# Shaping an antibody against a Nostoc DUF4351 protein

The target is a DUF4351 domain-containing protein from Nostoc.

Target sequence: MRLALYQQEREQAIQQGIQQGERSVVENLLKVRFGEIDNELQAIIEPLLALSPEEFTPLLLQLSRKELIGFASINHICLNY

Starting antibody Fv, numbered sequentially along each chain: VH: EVQLVESGGGLVQPGGSLRLSCAASGFTIYFQAIHWVRQAPGKGLEWVAAIRTIGSKTYYADSVKGRFTISADTSKNTAYLQMNSLRAEDTAVYYCSRRNYGSSLDVWGQGTLVTVSS VL: DIQMTQSPSSLSASVGDRVTITCRASQDIDALLAWYQQKPGKAPKLLIYSADELQSGVPSRFSGSRSGTDFTLTISSLQPEDFATYYCQQEYPFPWTFGQGTKVEIK

The two are predicted to dock like this:
């Protein structure tokens, strides 16, 4: 039982670390491309993080600011969250 | 130049199948969504299906769920609509269109006619 | 599903007239509405998106507006090339739906 709880806690910490790392990448890419993260860009961060890195990275590199905001809104990520 | 070209329409009997193609040029479908919209002769526009290419998320009108399958092949820059169990009410011109995430359905093909008749 | 009700179904107008077409959504769709123009034998053409945003290359005589769930397309001074059928379409959650269309004919 103590070993199983330790392994569960370790797995949770790893997943939290991965999510924090992905957030940092998303935030940094938005800053590099668009400058400061204003309220509109802040609102799309969580919707983008619901995607895998293989999905959100091409979007962050290729879509315009307007397209990124529209992507999050149109695909129900922001509107139904 | 940005362009969509549909193909694969024709005459088919009820219960038959057809596969429509939507070939894109001048842009990559990877960063956009592709929609199918149909128009029965003398009638209005009816939305049929959509695919979000990133993540391959698909969406269908109730009238076609279980019978039609939308897909995309980004290496060929082409979307498809597989139509099975066709009915007379599926008779229409089928358009494919690009959904630009910053606007709407901003590029349309010229359409391909599907006729379902005995 | 969201129903889009267009009015009128058809209208007759002369070149130079101000034309107004309305579309009502059966429920709140925010500003997620587009307007399309279609001429016989042709594919639809996007005019307005997000209720009031003019698509690139579309003449400024076209405009859109919103009041709640009521949406309006206005052609300020009708031109010969504007005789066509006009459709609204909601872009809220799927399934997307079109209005039944408004045919604008020459008087």
């Amino acid at each position: 039982m103590r070993l199983a709880l330790y392994q569960q806690e370790r797995e949770q910490a790893i997943q939290q670390g991965i999510q924090q790392g992905e957030r940092s990448v998303v935030e940094n890419l938005l800053k590099v491309r668009f400058g400061e993260i204003d309220n509109e860009l802040q609102a799309i961060i969580e919707p983008l993080l619901a995607l895998s890195p293989e999905e959100f990275t091409p979007l962050l590199l290729q879509l315009s600011r307007k397209e990124l905001i529209g992507f999050a809104s149109i695909n129900h990520i922001c509107l139904n969250y | 130049e940005v362009q969509l070209v549909e193909s694969g329409g024709g005459l088919v009997q009820p219960g038959g199948s057809l596969r429509l193609s939507c070939a894109a040029s001048g842009f990559t479908i990877y960063f956009q969504a592709i929609h199918w919209v149909r128009q029965a002769p003398g009638k209005g526009l009816e939305w049929v299906a959509a695919i979000r290419t990133i993540g391959s998320k698909t969406y269908y009108a109730d009238s076609v769920k279980g019978r039609f399958t939308i897909s995309a092949d980004t290496s060929k820059n082409t979307a498809y609509l597989q139509m099975n169990s066709l009915r007379a009410e599926d008779t229409a011109v089928y358009y494919c269109s690009r959904r630009n995430y910053g606007s709407s359905l901003d590029v349309w093909g010229q359409g391909t006619l599907v006729t379902v008749s005995s | 599903d969201i129903q889009m009700t267009q009015s009128p179904s058809s209208l007759s107008a002369s070149v130079g007239d101000r034309v107004t077409i309305t579309c009502r959504a059966s429920q709140d769709i925010d500003a997620l509405l587009a307007w399309y123009q279609q001429k016989p034998g042709k594919a639809p053409k996007l005019l307005i998106y997000s209720a009031d945003e003019l698509q690139s290359g579309v003449p400024s005589r076209f405009s859109g507006s919103r009041s709640g769930t009521d949406f309006t397309l206005t052609i300020s001074s009708l031109q010969p090339e504007d005789f066509a059928t006009y459709y609204c379409q909601q872009e809220y959650p799927f399934p997307w739906t079109f209005g039944q269309g408004t045919k604008v004919e020459i008087k």

The structures and the effect of every edit come from computer predictions, not from measurements.

## Heavy CDR1 and the surrounding loops

Step 1 changes heavy phenylalanine 31 to leucine, heavy glycine 102 to alanine and light leucine 32 to tyrosine. Predicted affinity is higher, and this becomes the running best. Heavy Leu31 keeps the contacts with target Pro58 and Gln62. In CDR3, heavy Ala102 rests against target Lys66 and Glu67, which glycine only grazed, while light Tyr32 reaches target Ile77. The pose also shifts, and light Pro93 meets target Tyr81. Better filling of gaps may explain the gain, though no single edit can claim it.

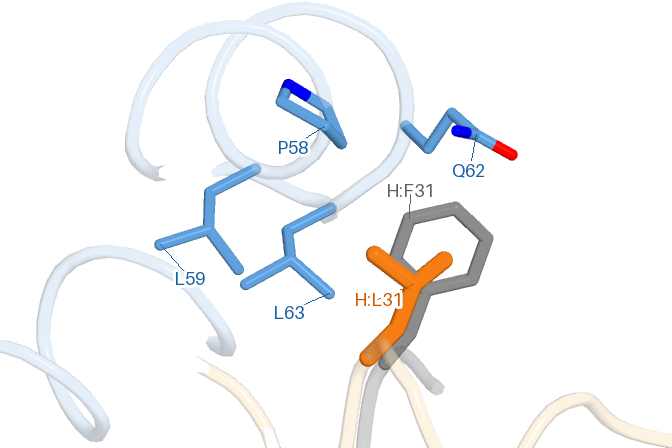
Heavy phenylalanine 31 (gray) to leucine (orange), with target Pro58, Leu59, Gln62 and Leu63 in blue. Each close-up shows one of several predicted models, with close polar atoms joined by dashes; the text counts only contacts that most of the models share.

Step 2 takes heavy arginine 52 to serine, heavy asparagine 100 to arginine and heavy tyrosine 101 to valine. The variant comes out far behind in the prediction, with no reliable placement on the target. In the running best, heavy Arg52 and Tyr101 both lie against target Phe71, and the arginine hydrogen-bonds to target Asn75. Shortening both plausibly strips cover from that aromatic ring.

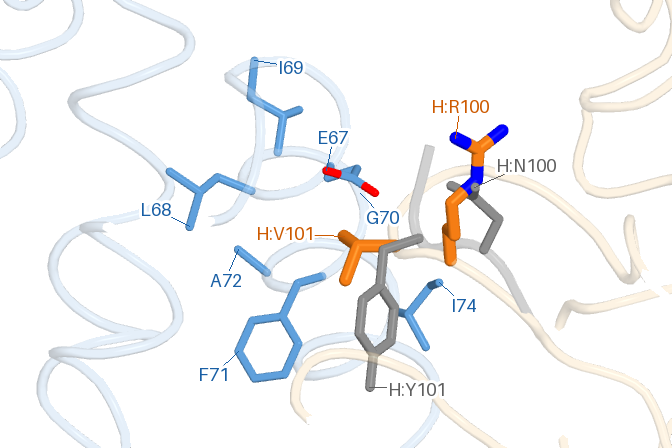
Heavy tyrosine 101 to valine and asparagine 100 to arginine, laid onto the earlier pose near target Glu67, Phe71 and Ile74.

## Heavy CDR2 and the two CDR1 loops

Step 3, heavy threonine 53 to valine, leaves predicted affinity about the same and is not kept. Neither side chain holds a contact with the target, so trading a hydroxyl for a methyl seems to matter little.

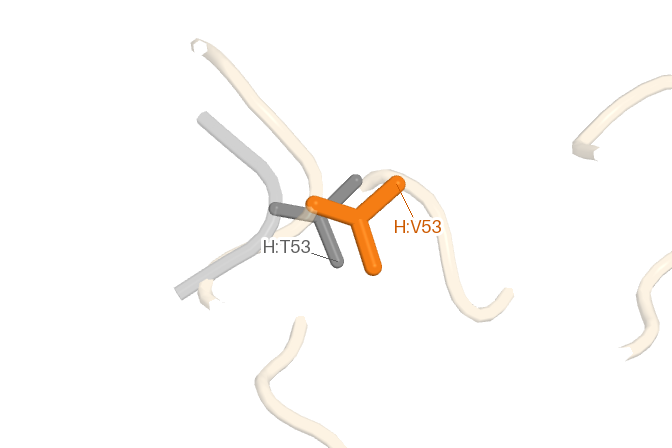
Heavy threonine 53 to valine, with no target residue near enough to draw.

Step 4 changes light alanine 31 to serine. The modelled interaction hardly changes, and alanine stays. The added hydroxyl finds no lasting partner on the target, just as alanine had none.

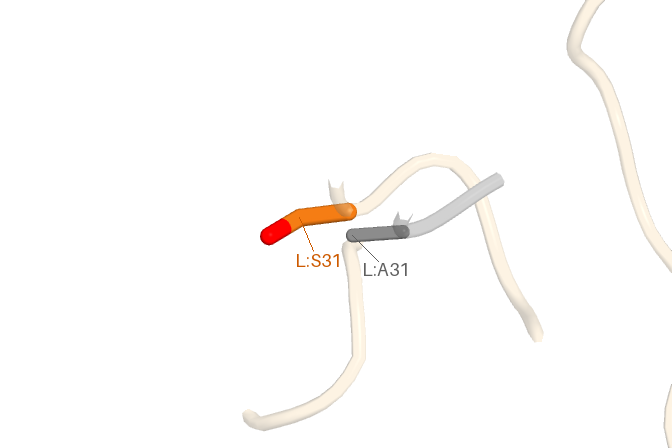
Light alanine 31 to serine, with no target residue in drawing range.

Step 5 combines heavy leucine 31 to glutamine, heavy glycine 55 to phenylalanine and heavy tyrosine 59 to lysine. The set is predicted to weaken binding sharply, and no dependable pose emerges. Glutamine puts a polar group where leucine lay against target Pro58 and Gln62. The other edits add bulk near target Glu55 and charge near target Cys78, so any of them could be responsible.

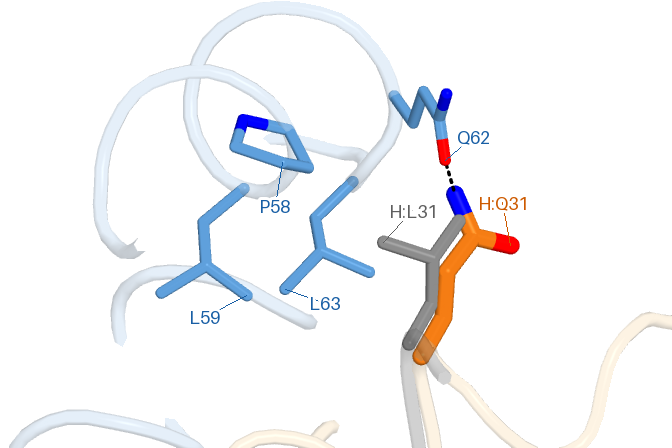
Heavy leucine 31 to glutamine, beside target Pro58, Leu59, Gln62 and Leu63.

Step 6 changes heavy glutamine 32 to tyrosine. The modelled interaction gets stronger, and the edit joins the running best. Glutamine offered a hydrogen bond to target Glu67. Tyrosine also makes one, and lays its ring against target Leu63 and Glu67, which probably helps by burying more surface while preserving the polar link. Heavy Leu31 now reaches target Leu59 as well, and heavy Tyr101 meets target Gly70.

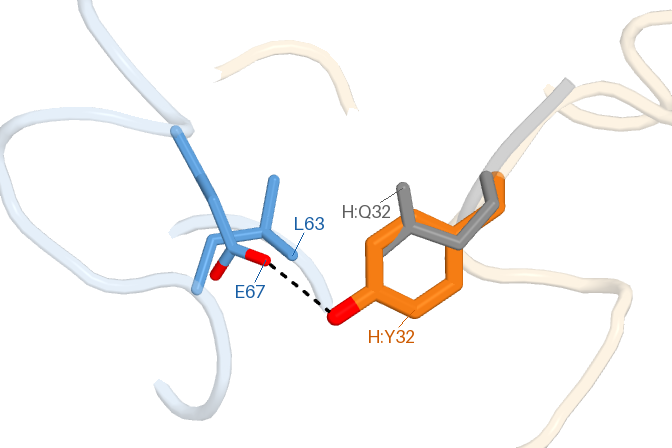
Heavy glutamine 32 to tyrosine, with target Leu63 and Glu67.

## Around target Phe71

Step 7 takes heavy leucine 31 to phenylalanine, heavy arginine 52 to proline and heavy asparagine 100 to aspartate. Predicted affinity is much lower. Although the phenylalanine adds contact with target Leu63, proline only skims target Phe71 and Asn75 and cannot supply arginine's hydrogen bond. Aspartate sets a negative charge beside target Glu67, a likely repulsion, and heavy Tyr32 loses its hold on target Leu63 and Glu67.

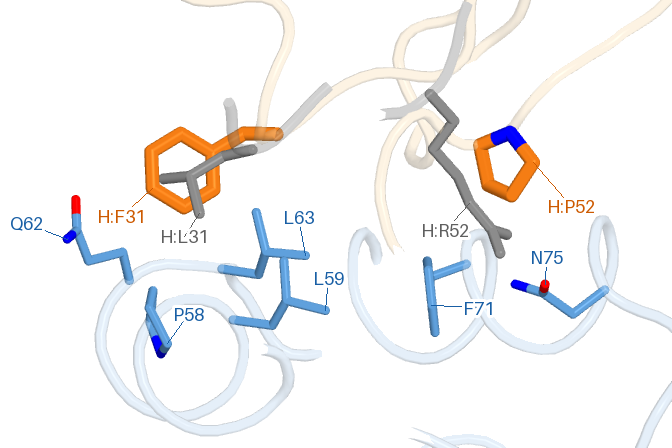
Heavy leucine 31 to phenylalanine and arginine 52 to proline, with target Pro58, Leu63, Phe71 and Asn75.

Step 8 changes heavy arginine 52 to histidine, heavy glycine 55 to leucine and light tyrosine 49 to valine. This design falls well behind in the prediction. Heavy Leu55 picks up target Phe71, but glycine's backbone hydrogen bond to target Glu55 is gone. So are the hydrogen bonds from heavy Arg52 to target Asn75 and from light Tyr49, in the framework, to target Lys66. The new nonpolar contact apparently cannot repay those losses.

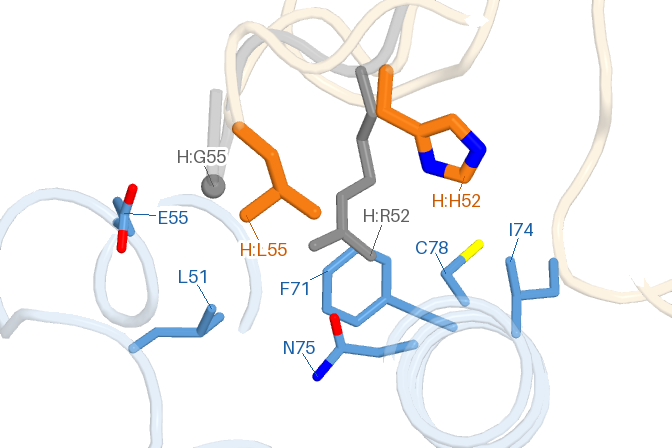
Heavy glycine 55 to leucine and arginine 52 to histidine, with target Glu55, Phe71, Ile74 and Asn75.

In step 9, the edits are heavy tyrosine 59 to phenylalanine, heavy tyrosine 101 to leucine and light tyrosine 92 to tryptophan. The modelled interaction gets far weaker, and the pose is uncertain. Heavy Tyr101 is the main suspect, since it spanned target Glu67, Gly70, Phe71 and Ile74 while the other tyrosines only brushed the target.

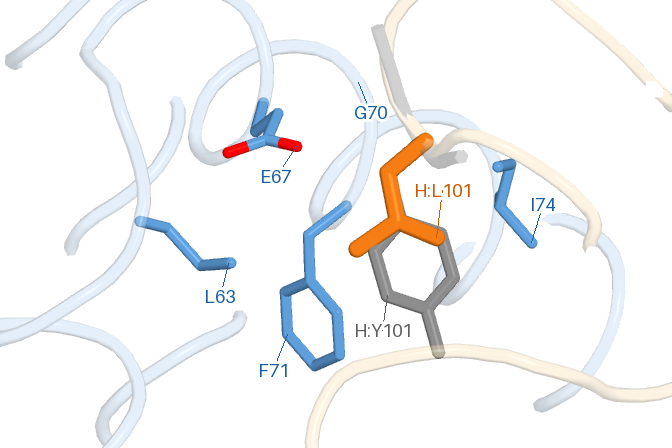
Heavy tyrosine 101 to leucine, near target Glu67, Gly70, Phe71 and Ile74.

Step 10 brings heavy isoleucine 54 to threonine, heavy tyrosine 101 to phenylalanine and light tyrosine 32 to lysine. Together they are predicted to weaken binding greatly. Threonine keeps target Leu51 and Leu59 but drops Glu55. Phenylalanine, lacking the hydroxyl, no longer touches target Glu67, and lysine leaves target Ile77. These small losses may add up.

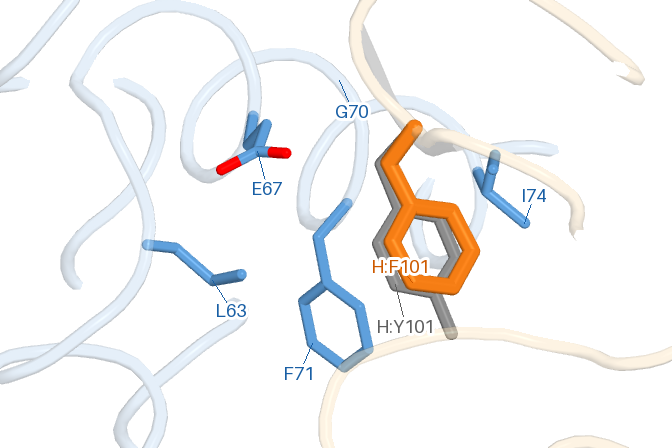
Heavy tyrosine 101 to phenylalanine, near target Glu67, Gly70, Phe71 and Ile74.

## The CDR3 loops and the target's C-terminal stretch

Step 11 changes heavy arginine 52 to threonine, heavy isoleucine 54 to asparagine and light phenylalanine 94 to tyrosine. Predicted affinity is far lower. Light Tyr94 gains contact with target Leu79 and a hydrogen bond to the backbone of target Asn80, and heavy Thr52 meets target Tyr81. But polar heavy Asn54 abandons target Leu51, Glu55 and Leu59, and heavy Arg99 and Tyr101 release target Ile74. Gains at the target's tail seem a poor exchange for that grip.

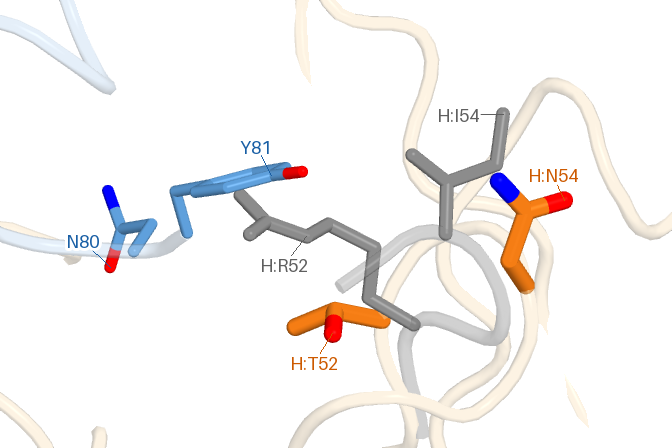
Heavy isoleucine 54 to asparagine and arginine 52 to threonine, with the old binder laid onto the new pose near target Asn80 and Tyr81.

Step 12, light phenylalanine 94 to methionine, comes out roughly level in the prediction and is not carried forward. The ring only grazed target Tyr81, so methionine's lack of contact probably costs little.

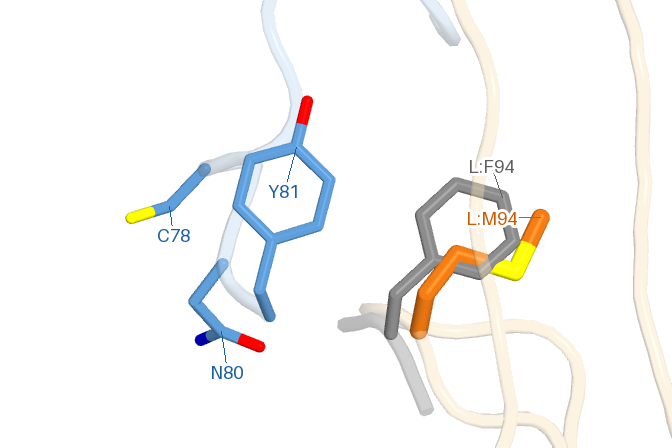
Light phenylalanine 94 to methionine, with target Cys78, Asn80 and Tyr81.

Step 13 changes heavy asparagine 100 to phenylalanine. This edit alone is predicted to weaken binding severely, leaving no trustworthy pose. Asparagine's faint contact with target Glu67 does not explain so large a drop. Perhaps a bulky ring disturbs the shape of heavy CDR3.

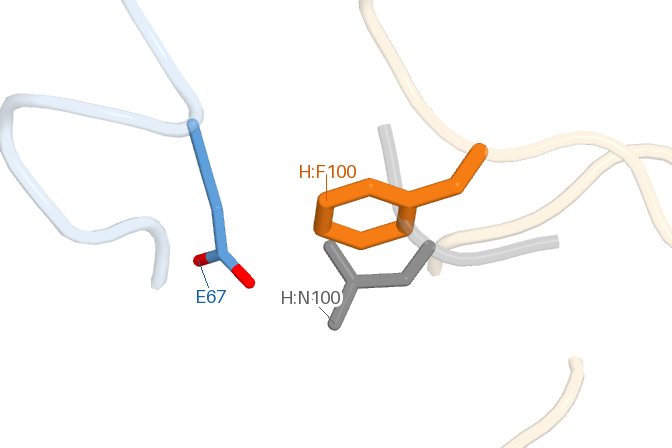
Heavy asparagine 100 to phenylalanine, beside target Glu67.

Step 14 takes heavy tyrosine 101 to serine, light tyrosine 32 to histidine and light proline 95 to leucine. The modelled interaction gets much weaker. Serine hydrogen-bonds to the backbone of target Glu67 but loses target Ile74, as does heavy Arg99, and histidine gives up target Ile77. Uncovering these isoleucines may be the cost. Light position 95 has no stable contact either way, though removing proline could loosen its loop.

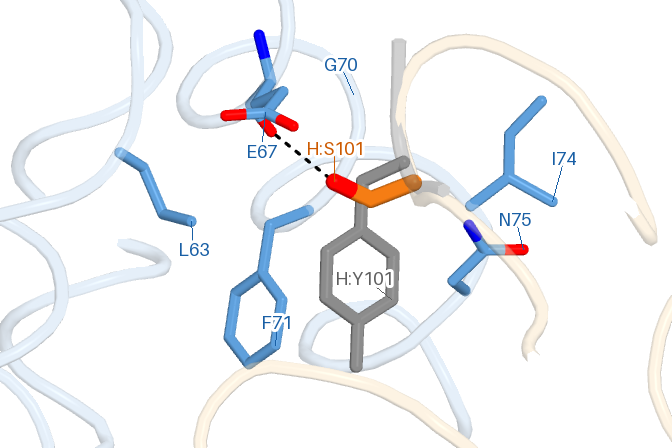
Heavy tyrosine 101 to serine, near target Glu67, Gly70, Phe71 and Ile74.

Step 15 changes light proline 93 to methionine. Predicted affinity is essentially unchanged, so proline stays. Its contact with target Tyr81 gives way to a glancing one with target Ile77, suggesting that the original is dispensable.

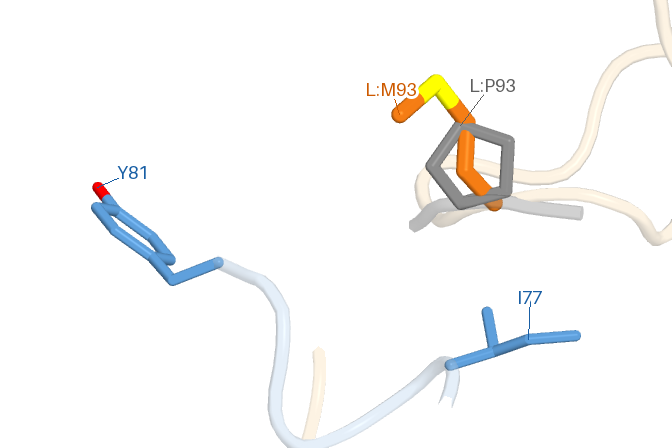
Light proline 93 to methionine, with target Ile77 and Tyr81.

Step 16 combines heavy leucine 31 to glutamine, light tyrosine 92 to tryptophan and light proline 93 to aspartate. The result lands far behind in the prediction, without a settled pose. Polar side chains may suit these sites poorly, as heavy Leu31 lay against target Pro58 and Leu59, and light Pro93 against target Tyr81. Tryptophan's bulk could also contribute.

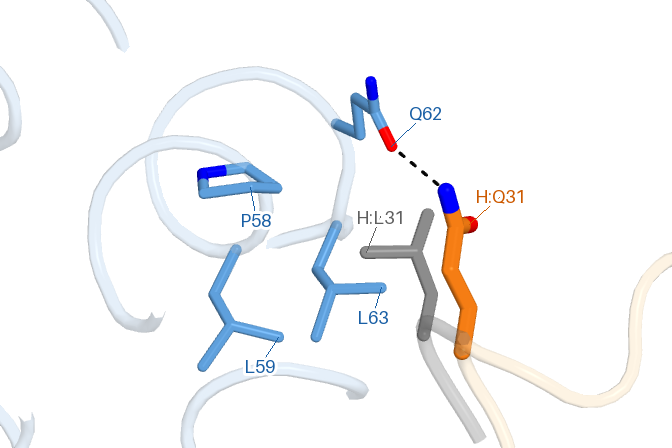
Heavy leucine 31 to glutamine, with target Pro58, Leu59, Gln62 and Leu63.

Step 17 changes heavy threonine 58 to isoleucine, heavy arginine 99 to phenylalanine and light glutamate 91 to tyrosine. The design comes out ahead in the prediction and becomes the running best. Heavy Phe99 keeps target Ile74 and adds target Tyr81. Light Tyr91 also reaches that isoleucine, where glutamate had no regular contact, while heavy Tyr101 lets go of it. Aromatic rings plausibly suit this nonpolar patch better than charges do.

New hydrogen bonds link heavy His35 to target Tyr81, heavy Arg52 to that residue's backbone, and heavy Tyr59 to the backbone of target Asn80. Heavy Ile58 stays off the target, but its contribution cannot be separated from the others.

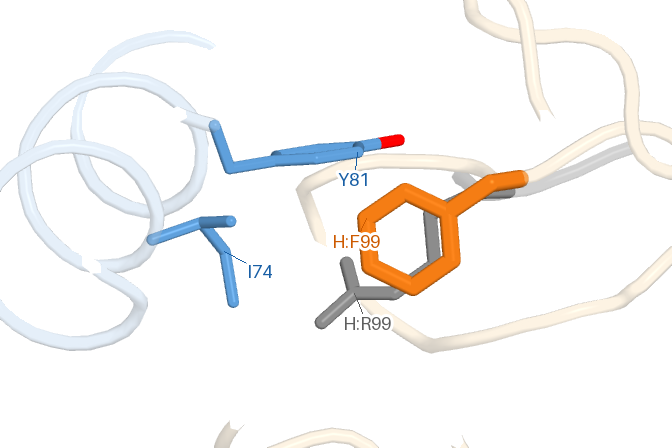
Heavy arginine 99 to phenylalanine, with target Ile74 and Tyr81.

## Around target Gln62 and Glu67

Step 18 takes heavy leucine 31 to glutamine, heavy tyrosine 32 to histidine and heavy alanine 102 to leucine. Predicted affinity is much lower. Glutamine hydrogen-bonds to target Gln62 but leaves target Pro58 and Leu59. Histidine keeps a hydrogen bond to target Glu67, yet neither it nor the new leucine nestles against that residue. Heavy Asn100, which bonds to target Glu67 in the running best, loses that link, and light Tyr49 loses its bond to target Lys66. The larger leucine may be crowding this region.

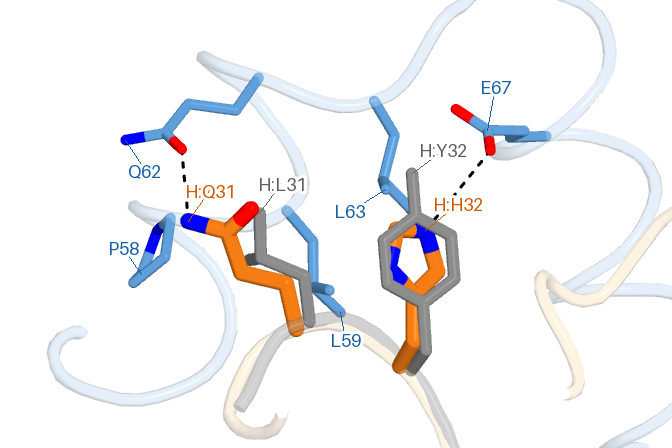
Heavy leucine 31 to glutamine and tyrosine 32 to histidine, with target Pro58, Leu59, Gln62, Leu63 and Glu67.

## The whole interface

The overall best is the design from step 17, which also carries the edits of steps 1 and 6. Its predicted affinity is far higher than the starting design's, with moderate confidence in the modelled interface.

Final sequence: VH: EVQLVESGGGLVQPGGSLRLSCAASGFTIYLYAIHWVRQAPGKGLEWVAAIRTIGSKIYYADSVKGRFTISADTSKNTAYLQMNSLRAEDTAVYYCSRFNYASSLDVWGQGTLVTVSS VL: DIQMTQSPSSLSASVGDRVTITCRASQDIDAYLAWYQQKPGKAPKLLIYSADELQSGVPSRFSGSRSGTDFTLTISSLQPEDFATYYCQQYYPFPWTFGQGTKVEIK

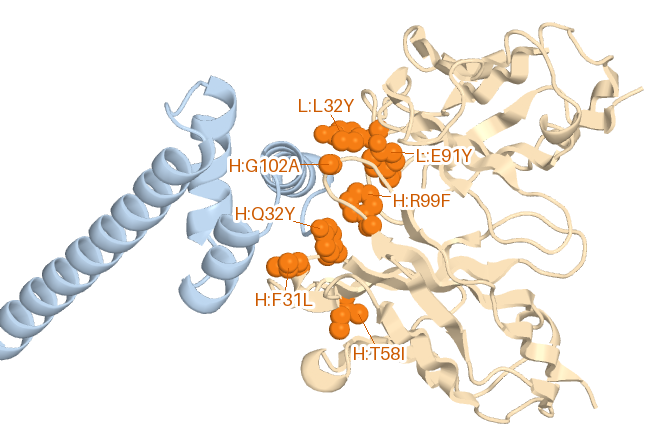
The final complex, with the target pale blue, the binder pale orange and side chains that differ from the start as orange spheres.

The predictions favor nonpolar and aromatic cover along the target's helices, secured by hydrogen bonds. Heavy Leu31 and Ile54 supply nonpolar surface around target Leu51, Pro58 and Leu59. At target Leu63 and Glu67, heavy Tyr32 offers both a ring and a hydrogen bond, the only gain traced to a single edit. Compact heavy Asn100 and Ala102 sit at target Glu67, and light Tyr49 bonds to target Lys66.

Further along, the predictions favor keeping long, hydrogen-bonding heavy Arg52 and aromatic heavy Tyr101 on target Phe71. Every variant replacing either falls far behind, though always with other edits present. Target Ile74, Ile77 and Tyr81 appear best served by rings at heavy position 99 and light positions 32 and 91.

The predictions argue most directly against phenylalanine at heavy position 100. Less directly, they disfavor charge there, polar side chains at heavy positions 31 and 54, and bulk in place of heavy Gly55. The single edits tried at heavy position 53 and light positions 31, 93 and 94 make little predicted difference.